Mutating a nanobody against bacterial thioredoxin

The most distinctive residue at this site is a tryptophan, which sits just ahead of the Cys-Gly-Pro-Cys motif that bacterial thioredoxin uses to reduce disulfides. The binder was a 122-residue nanobody. All the structures and outcomes described here came from model predictions, and none from experiment.

Target sequence: MAQYTIPITDATFEAEVLQSELPVLVDFWAPWCGPCRMIGPVLEEYARDNAHRIKIVKLNVDEEQQWAGRFGVMSIPTMILFHKGKPVGQLVGFRPKHEMYRILDSALDKLETA

Starting nanobody: DVQLVESGGGLVQAGGSLRLSCAASGFTFSSYVMYWGRQAPGKGREWVSGISKSGGFTAYASSVKGRFTISRDNAKNTLYLQMNNLKPEDTALYYCARDLDEDYYDDEDLYWGQGTQVTVSS

Co-folded model of the target and the binder:
């Protein structure tokens, strides 16, 4: 189990994502998806370094399809940022570490100044 | 016997399109995640795209995302790769592949077909 990213299910999505006090990044992934596995360590490191700003959760779409379907996720990896129960940003596809950090830092800065 | 037979390759000019097919037999096609890979001359095999068992989820290598589309027809036991806006660097032998085990995912340990050649001229 990754120490700083949290695996979730369709059953726990509402509590862990929609009802969260922190912004939540949901990583829609699957074990067979090479780019998904490459982004995982990047997200783990970001979660470790930013635990007081953001919660990062992982939803395995091979096992959990309800919320992925509801948000129209078809291409993986897809990462959706939630704030106050609403999607406020989205990334589709692999990004290298420095780009991922820049995008997430910018998104969180924006939410904190709004 | 497990068989994966690719077709649809050929010679095409840059900017052109090709559609590859992979006919699967000898196993329950709908129970397996399927992949496309490719091997350019003098290079190792490169993962290109993957698709979930139902076809509901897809993934692509950065080099082909936005140009290639993977799909499957489980009723016909066939995997497809639509390749648009082809570039000379897409020249390769293209393979379809299946995981060795329907419940174990390791993209380095796959069951590969024989391949179909795609050559993109400038």
């Amino acid at each position: 189990m990754a120490q700083y990213t949290i695996p979730i299910t369709d059953a726990t999505f509402e509590a862990e994502v929609l009802q969260s006090e922190l912004p939540v990044l949901v990583d829609f992934w699957a074990p067979w998806c090479g780019p998904c596995r490459m982004i995982g360590p990047v997200l783990e490191e970001y979660a470790r370094d930013n635990a007081h700003r953001i919660k990062i959760v992982k939803l395995n779409v091979d096992e959990e399809q309800q919320w992925a379907g509801r948000f129209g996720v078809m291409s993986i990896p897809t990462m959706i940022l939630f704030h106050k129960g609403k999607p406020v940003g989205q990334l589709v596809g692999f990004r290298p570490k420095h780009e991922m950090y820049r995008i997430l830092d910018s998104a969180l800065d924006k939410l904190e100044t709004a | 016997d497990v068989q994966l037979v690719e077709s649809g390759g050929g010679l095409v000019q840059a900017g052109g399109s090709l559609r590859l097919s992979c006919a699967a037999s000898g196993f329950t096609f709908s129970s397996y995640v399927m992949y496309w890979g490719r091997q350019a001359p003098g290079k190792g095999r490169e993962w290109v795209s993957g698709i979930s068992k139902s076809g509901g989820f897809t993934a692509y290598a950065s080099s082909v995302k936005g140009r290639f589309t993977i799909s499957r027809d489980n009723a016909k036991n066939t995997l497809y790769l639509q390749m648009n806006n082809l570039k000379p660097e897409d020249t390769a032998l293209y393979y379809c592949a299946r995981d060795l085990d329907e419940d174990y995912y390791d993209d380095e340990d796959l069951y590969w077909g024989q391949g179909t050649q795609v050559t993109v001229s400038s």

Residues are numbered sequentially along each chain, not by an antibody scheme. At the start, binder residues from all three CDRs surrounded target Trp32, CDR2 made backbone hydrogen bonds with target Met74 and Ile76, and the framework's Trp47 lay against target Pro35. Each step was made on the parent sequence, meaning the best design up to that point.

1. F57M changed a CDR2 phenylalanine that lay against target Trp32, Val61, Gln65, Ala68, Val73 and Met74. The predicted outcome for binding was essentially no change, so the parent sequence stayed. Methionine gave up target Gln65 and Ala68 but reached Ser75 and Ile76, and binder Thr58 gained a hydrogen bond to the target's Met74 backbone. The gains and losses probably cancelled.

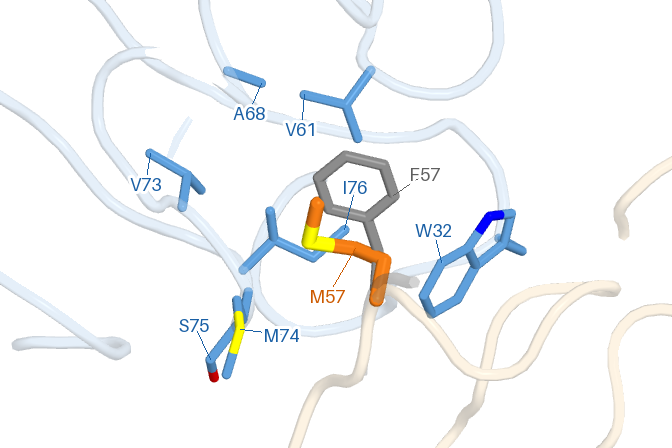
F57M, with the old side chain in gray, the new one in orange, and target Trp32, Val61, Ala68 and Val73 through Ile76 in blue. Only one of the repeated predictions is pictured each time, with dashes for its possible hydrogen bonds; the text follows the consensus of the predictions, so the two can differ.

2. I51V/G56R was evaluated in CDR2, where Ile51 grazed target Trp32 and Gly56 grazed target Met74. This binder was predicted to bind more strongly than the parent sequence, and both mutations were carried forward. Val51 remained marginal, while Arg56 lightly touched target Gln65, Gly69 and Met74. Such faint contacts explain little, and neither mutation can take the credit alone.

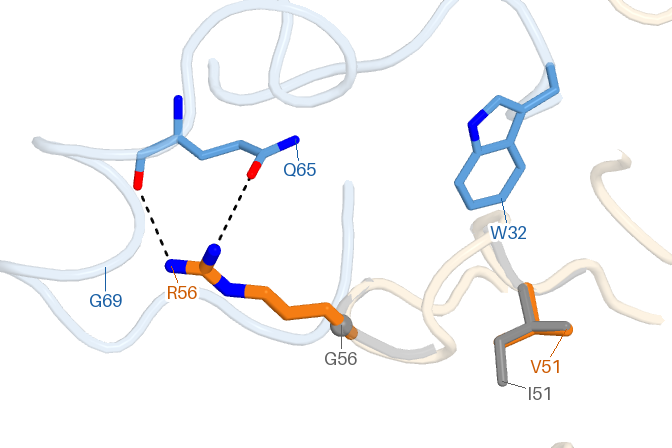
I51V/G56R with target Trp32, Gln65 and Gly69.

3. S52T added a methyl group to a CDR2 serine that rested against target Trp32. The variant was modelled as a far worse binder than the parent sequence and was dropped. It could not be placed reliably on the target, so crowding beside the tryptophan is only a plausible explanation.

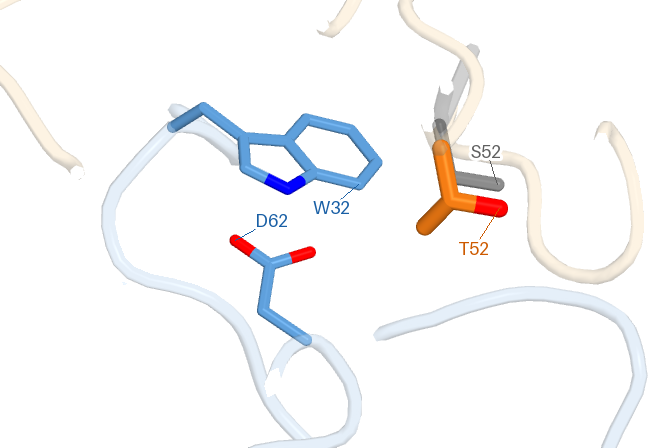
S52T with target Trp32 and Asp62.

4. G50M put a long side chain on a CDR2 glycine that only brushed target Trp32. The computed outcome was a steep decline in binding. Met50 contacted target Trp32, Cys33 and Pro35, but binder Ala59 lost its hold on the first two. The methionine probably took up space that the target needed to settle against the binder.

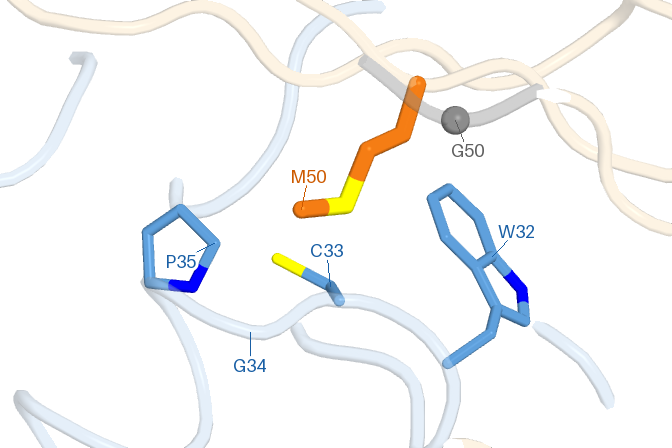
G50M with target Trp32, Cys33, Gly34 and Pro35.

5. D107Y replaced the CDR3 aspartate that formed a salt bridge with target Arg37. This binder was expected to bind far more weakly than the parent sequence. No dependable complex emerged, which left it unclear whether the lost charge or the added ring was responsible.

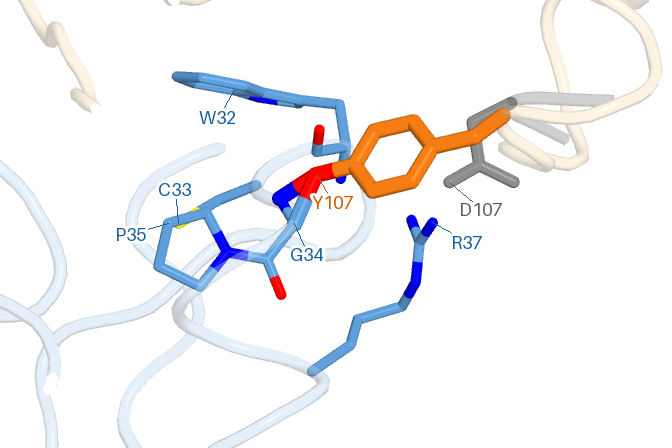
D107Y with target Trp32 through Pro35, and Arg37.

6. V33L lengthened a CDR1 valine that sat against target Trp32. In the prediction, the variant was a much worse binder than the parent sequence. Leucine still touched the tryptophan, but binder Ser52 no longer did. One extra carbon may have been enough to disturb the fit around the ring.

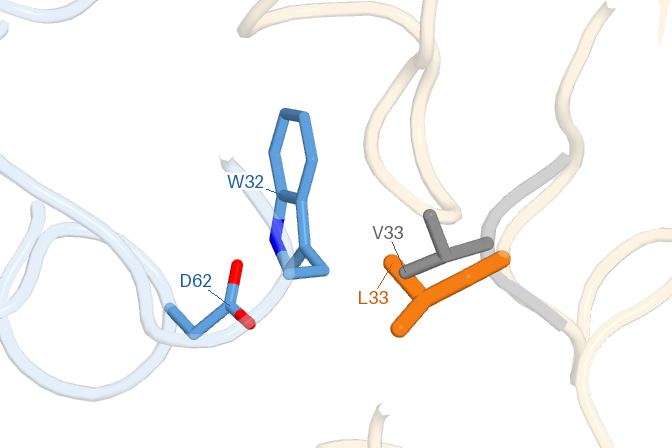
V33L with target Trp32 and Asp62.

7. S52F put an aromatic ring in place of the binder serine beside target Trp32. The predicted result was a large decline in binding. Phe52 kept the tryptophan contact and extended to target Asp62 and Gln65, both polar partners for a greasy ring. Together with threonine, it suggested that this position had little room for anything larger than serine.

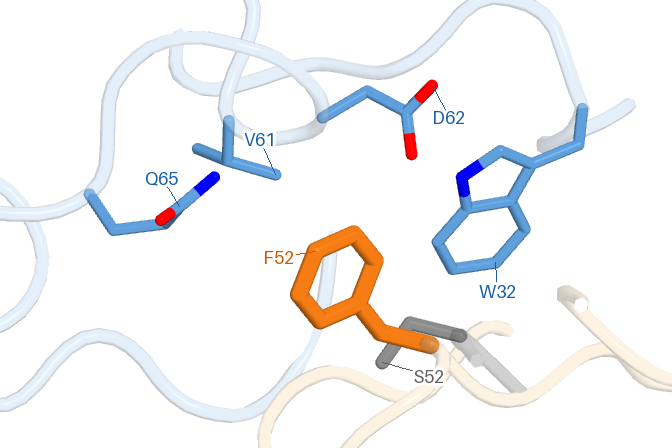
S52F with target Trp32, Val61, Asp62 and Gln65.

8. G50V was evaluated at the binder glycine that skimmed target Trp32. This design was computed to bind more weakly than the parent sequence. Valine made fuller contact with the tryptophan, while binder Ala59 lost its own. The penalty was milder than with methionine, as might be expected from a smaller obstruction in the same space.

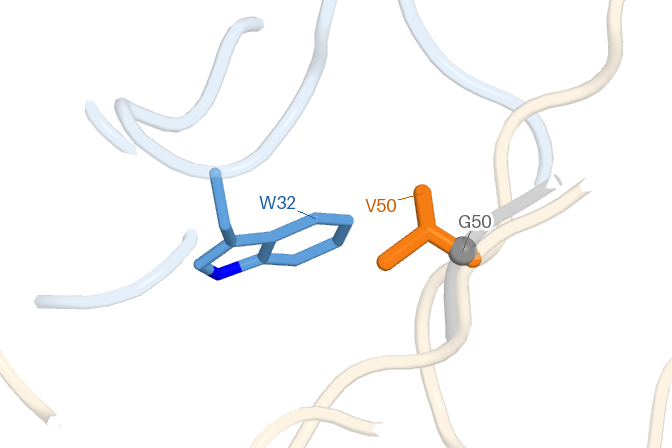
G50V with target Trp32.

9. Y105I removed a CDR3 ring that leaned on target Pro31 and Trp32. The variant was predicted to be about as good a binder as the parent sequence, which was retained. Isoleucine made no lasting contact with the target, suggesting that the tyrosine's contacts had been worth little overall.

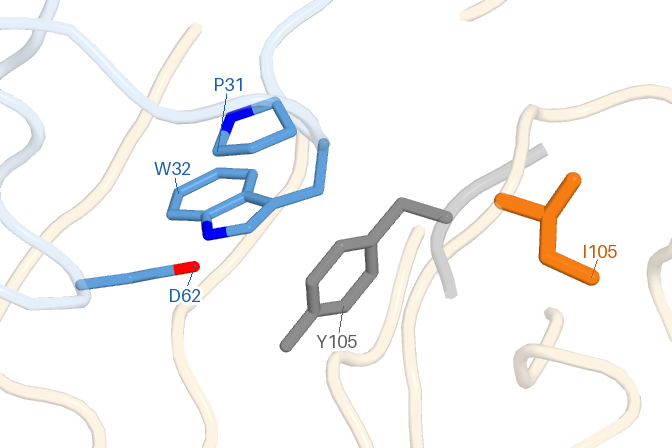
Y105I with target Pro31, Trp32 and Asp62.

10. F57L/Y105W changed two binder aromatics. In the parent sequence, Phe57 covered target Val61, Gln65, Ala68, Val73 and Met74, and Tyr105 met target Pro31 and Trp32. The modelled outcome for binding was a decline. Leu57 touched target Trp32, Val61 and Met74, and Trp105 found no steady partner. Binder Ser52 lost target Trp32, and binder Asp107 lost its salt bridge to target Arg37, which binder Tyr104 now contacted. This step alone could not divide the blame between the mutations.

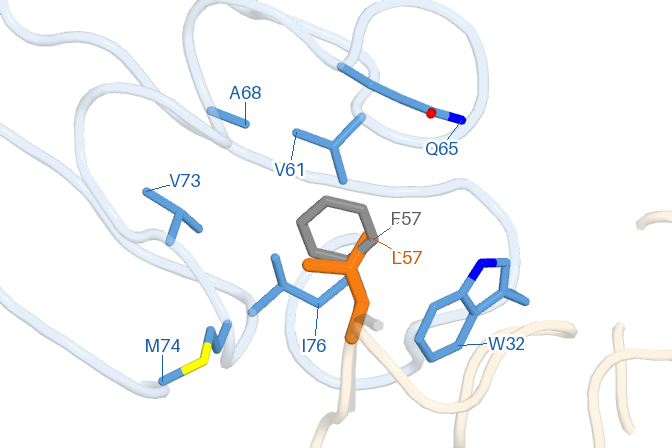
F57L with target Trp32, Val61, Gln65, Ala68, Val73, Met74 and Ile76.

11. V33W placed the largest side chain where the CDR1 valine met target Trp32. This binder was predicted to bind far more weakly than the parent sequence. It had no trustworthy pose to inspect, but the result agreed with leucine in suggesting a tight size limit here.

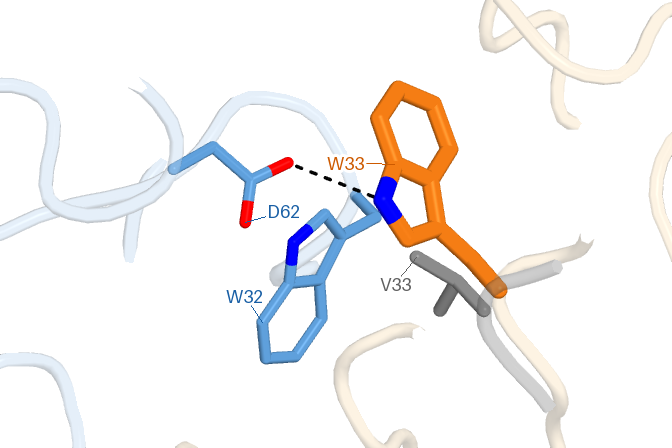
V33W with target Trp32 and Asp62.

12. R56K exchanged positive residues in CDR2, where arginine lightly touched target Gln65, Gly69 and Met74. The variant was modelled as roughly as good a binder as the parent sequence, and arginine stayed. Lysine made the same glancing contacts, so the guanidinium group did not appear to be essential.

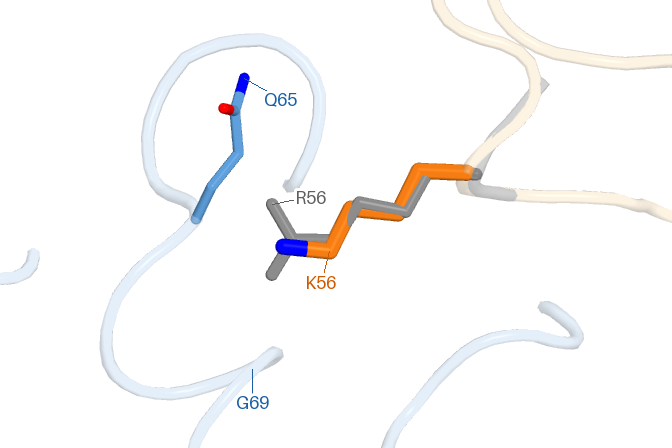
R56K with target Gln65 and Gly69.

13. G50K introduced a long, charged side chain at the binder glycine bordering target Trp32. The expected effect on binding was a sharp decline. No convincing placement was found. Lysine presumably met the same lack of space as methionine and valine, perhaps with the added cost of burying a charge.

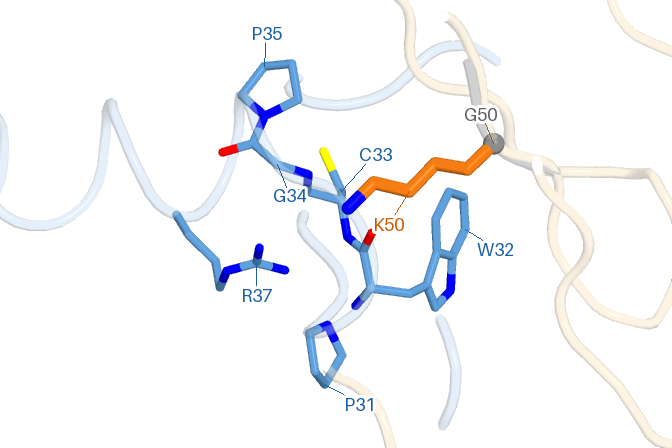
G50K laid onto the earlier design's pose, with target Pro31 through Pro35, and Arg37.

14. G50H was evaluated at the same glycine, with its slight contact to target Trp32. This binder was computed to bind much more weakly than the parent sequence. It adopted a different pose, in which His50 lay against target Asp105 and Ser106 and hydrogen-bonded to target Asp109. The likely reading is that the ring did not fit the original interface.

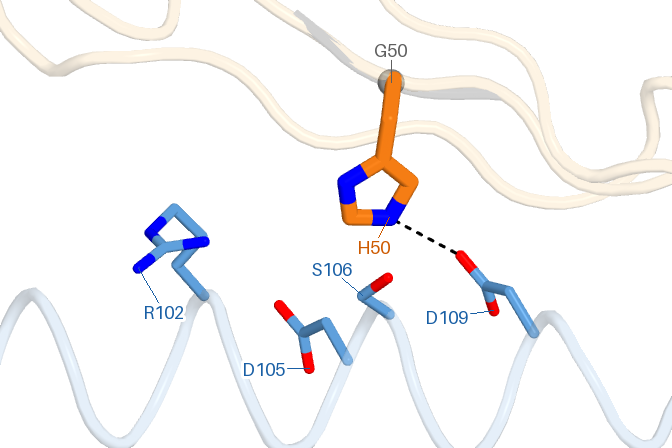
G50H with the old binder laid onto the new pose, showing target Arg102, Asp105, Ser106 and Asp109.

15. Y105D put a small acidic residue in place of the CDR3 tyrosine that contacted target Pro31 and Trp32. The variant was predicted to be a better binder than the parent sequence and replaced it. Binder Asp105 had no persistent target contact, and the salt bridge from binder Asp107 to target Arg37 disappeared, so the contacts do not explain the gain. Aspartate may have suited the loop's shape or its exposure to solvent. The result also made it doubtful that losing the bridge alone accounted for step 5.

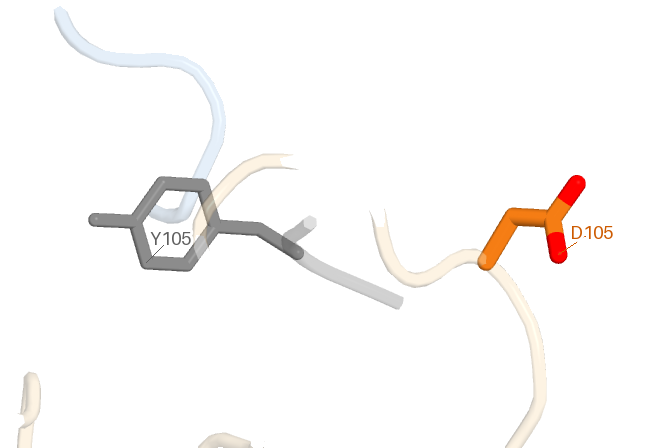
Y105D with the old binder laid onto the new pose and no target residue close enough to be drawn.

16. F57L was now made alone, at the binder ring spanning target Val61, Gln65, Ala68, Val73 and Met74. The predicted outcome for binding was a decline. Leucine kept target Val61 and Met74 and added Trp32, but lost the other three, and framework Lys65 came away from target Val92. Leucine probably lacked both the breadth of phenylalanine and the reach that had let methionine find substitute contacts.

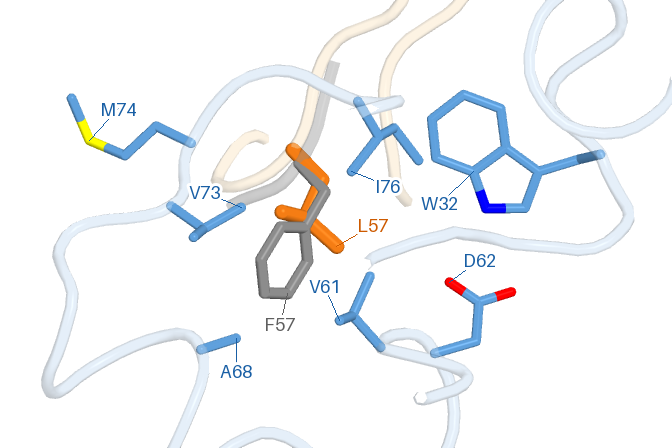
F57L with target Trp32, Val61, Asp62, Ala68, Val73, Met74 and Ile76.

17. R56G/T58S was evaluated in CDR2. By then Arg56 hydrogen-bonded to target Gln65, while the Thr58 backbone paired with those of target Met74 and Ile76. This binder was expected to bind about as strongly as the parent sequence, which was kept. Gly56 only grazed target Met74, Ser58 preserved the backbone bonds, and binder Phe57 gained target Ile76. Backbone pairing plausibly tolerated the smaller side chain, and the arginine seemed dispensable, at least in this combination.

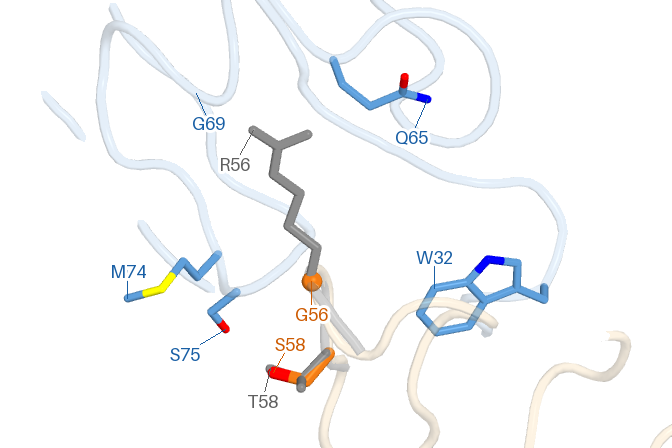
R56G/T58S with target Trp32, Gln65, Gly69, Met74 and Ser75.

18. Y35L trimmed a CDR1 tyrosine that pressed against target Trp32. The variant was modelled as a better binder than the parent sequence and was carried forward. Leucine held the tryptophan contact, and framework Trp47 gained target Cys33 and Gly34, although binder Ser52 lost target Trp32 and binder Lys65 lost target Val92. The smaller hydrophobic residue may have let the active-site loop settle closer to the framework.

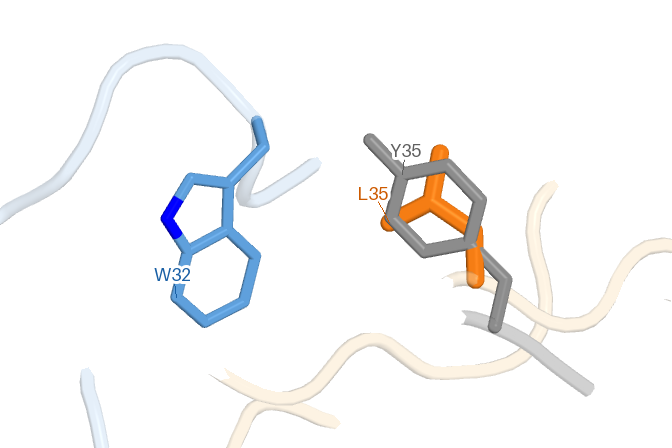
Y35L with target Trp32.

19. Y104A removed a CDR3 ring that rested on target Pro31. The computed outcome for binding was no real change, and tyrosine stayed. Alanine scarcely reached the proline, suggesting that this contact contributed little.

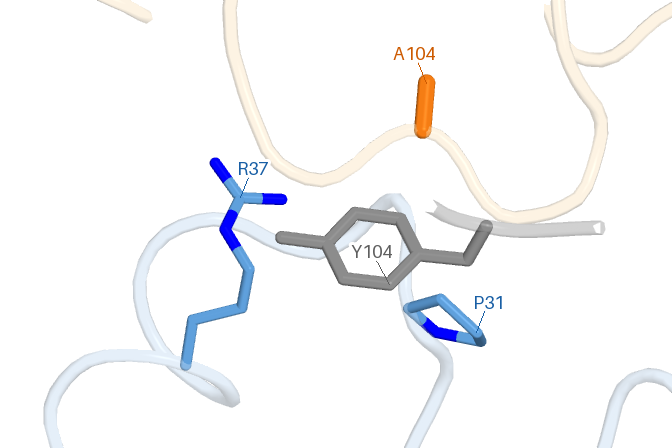
Y104A with target Pro31 and Arg37.

The best design was the one from step 18, carrying Y35L/I51V/G56R/Y105D. It was predicted to bind far better than the starting nanobody, and its interface was modelled with confidence.

Final nanobody: DVQLVESGGGLVQAGGSLRLSCAASGFTFSSYVMLWGRQAPGKGREWVSGVSKSGRFTAYASSVKGRFTISRDNAKNTLYLQMNNLKPEDTALYYCARDLDEDYDDDEDLYWGQGTQVTVSS

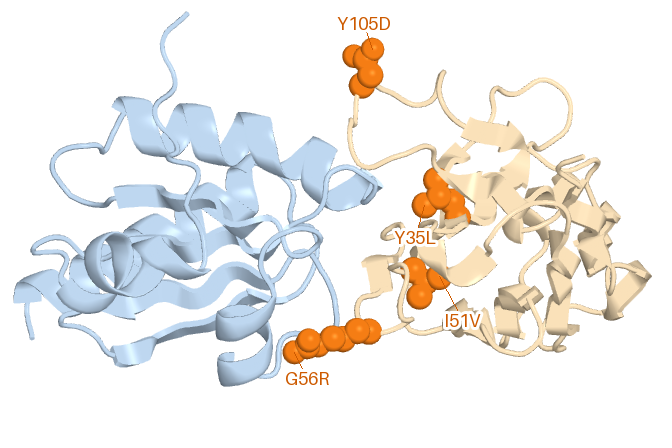
The whole final complex, with the target in pale blue, the binder in pale orange and the side chains that differ from the start as orange spheres.

For this target, the predictions favored a close but uncrowded hydrophobic seat for Trp32. On the binder, that meant valine at 33, leucine over tyrosine at 35, and small neighbors in Gly50 and Ser52. Binder Ala59 and Trp47, neither of which was varied, completed the seat, with Trp47 hydrogen-bonding to the target's Trp32 backbone and lying along Cys33 to Pro35.

Next to that seat, the favored designs paired the backbone of binder residue 58, threonine or serine, with target Met74 and Ile76, and the final one had a hydrogen bond from binder Lys65 to target Ser75. Binder position 57 needed a broad or long hydrophobic side chain, phenylalanine or methionine rather than leucine, over target Val61, Val73 and Met74. Binder positions 56 and 104 were tolerant, and 105 did best as aspartate despite making no steady contact. The predictions argued most strongly against tyrosine at binder position 107 and against added bulk at 33, 50 or 52, even where the larger residue made new contacts.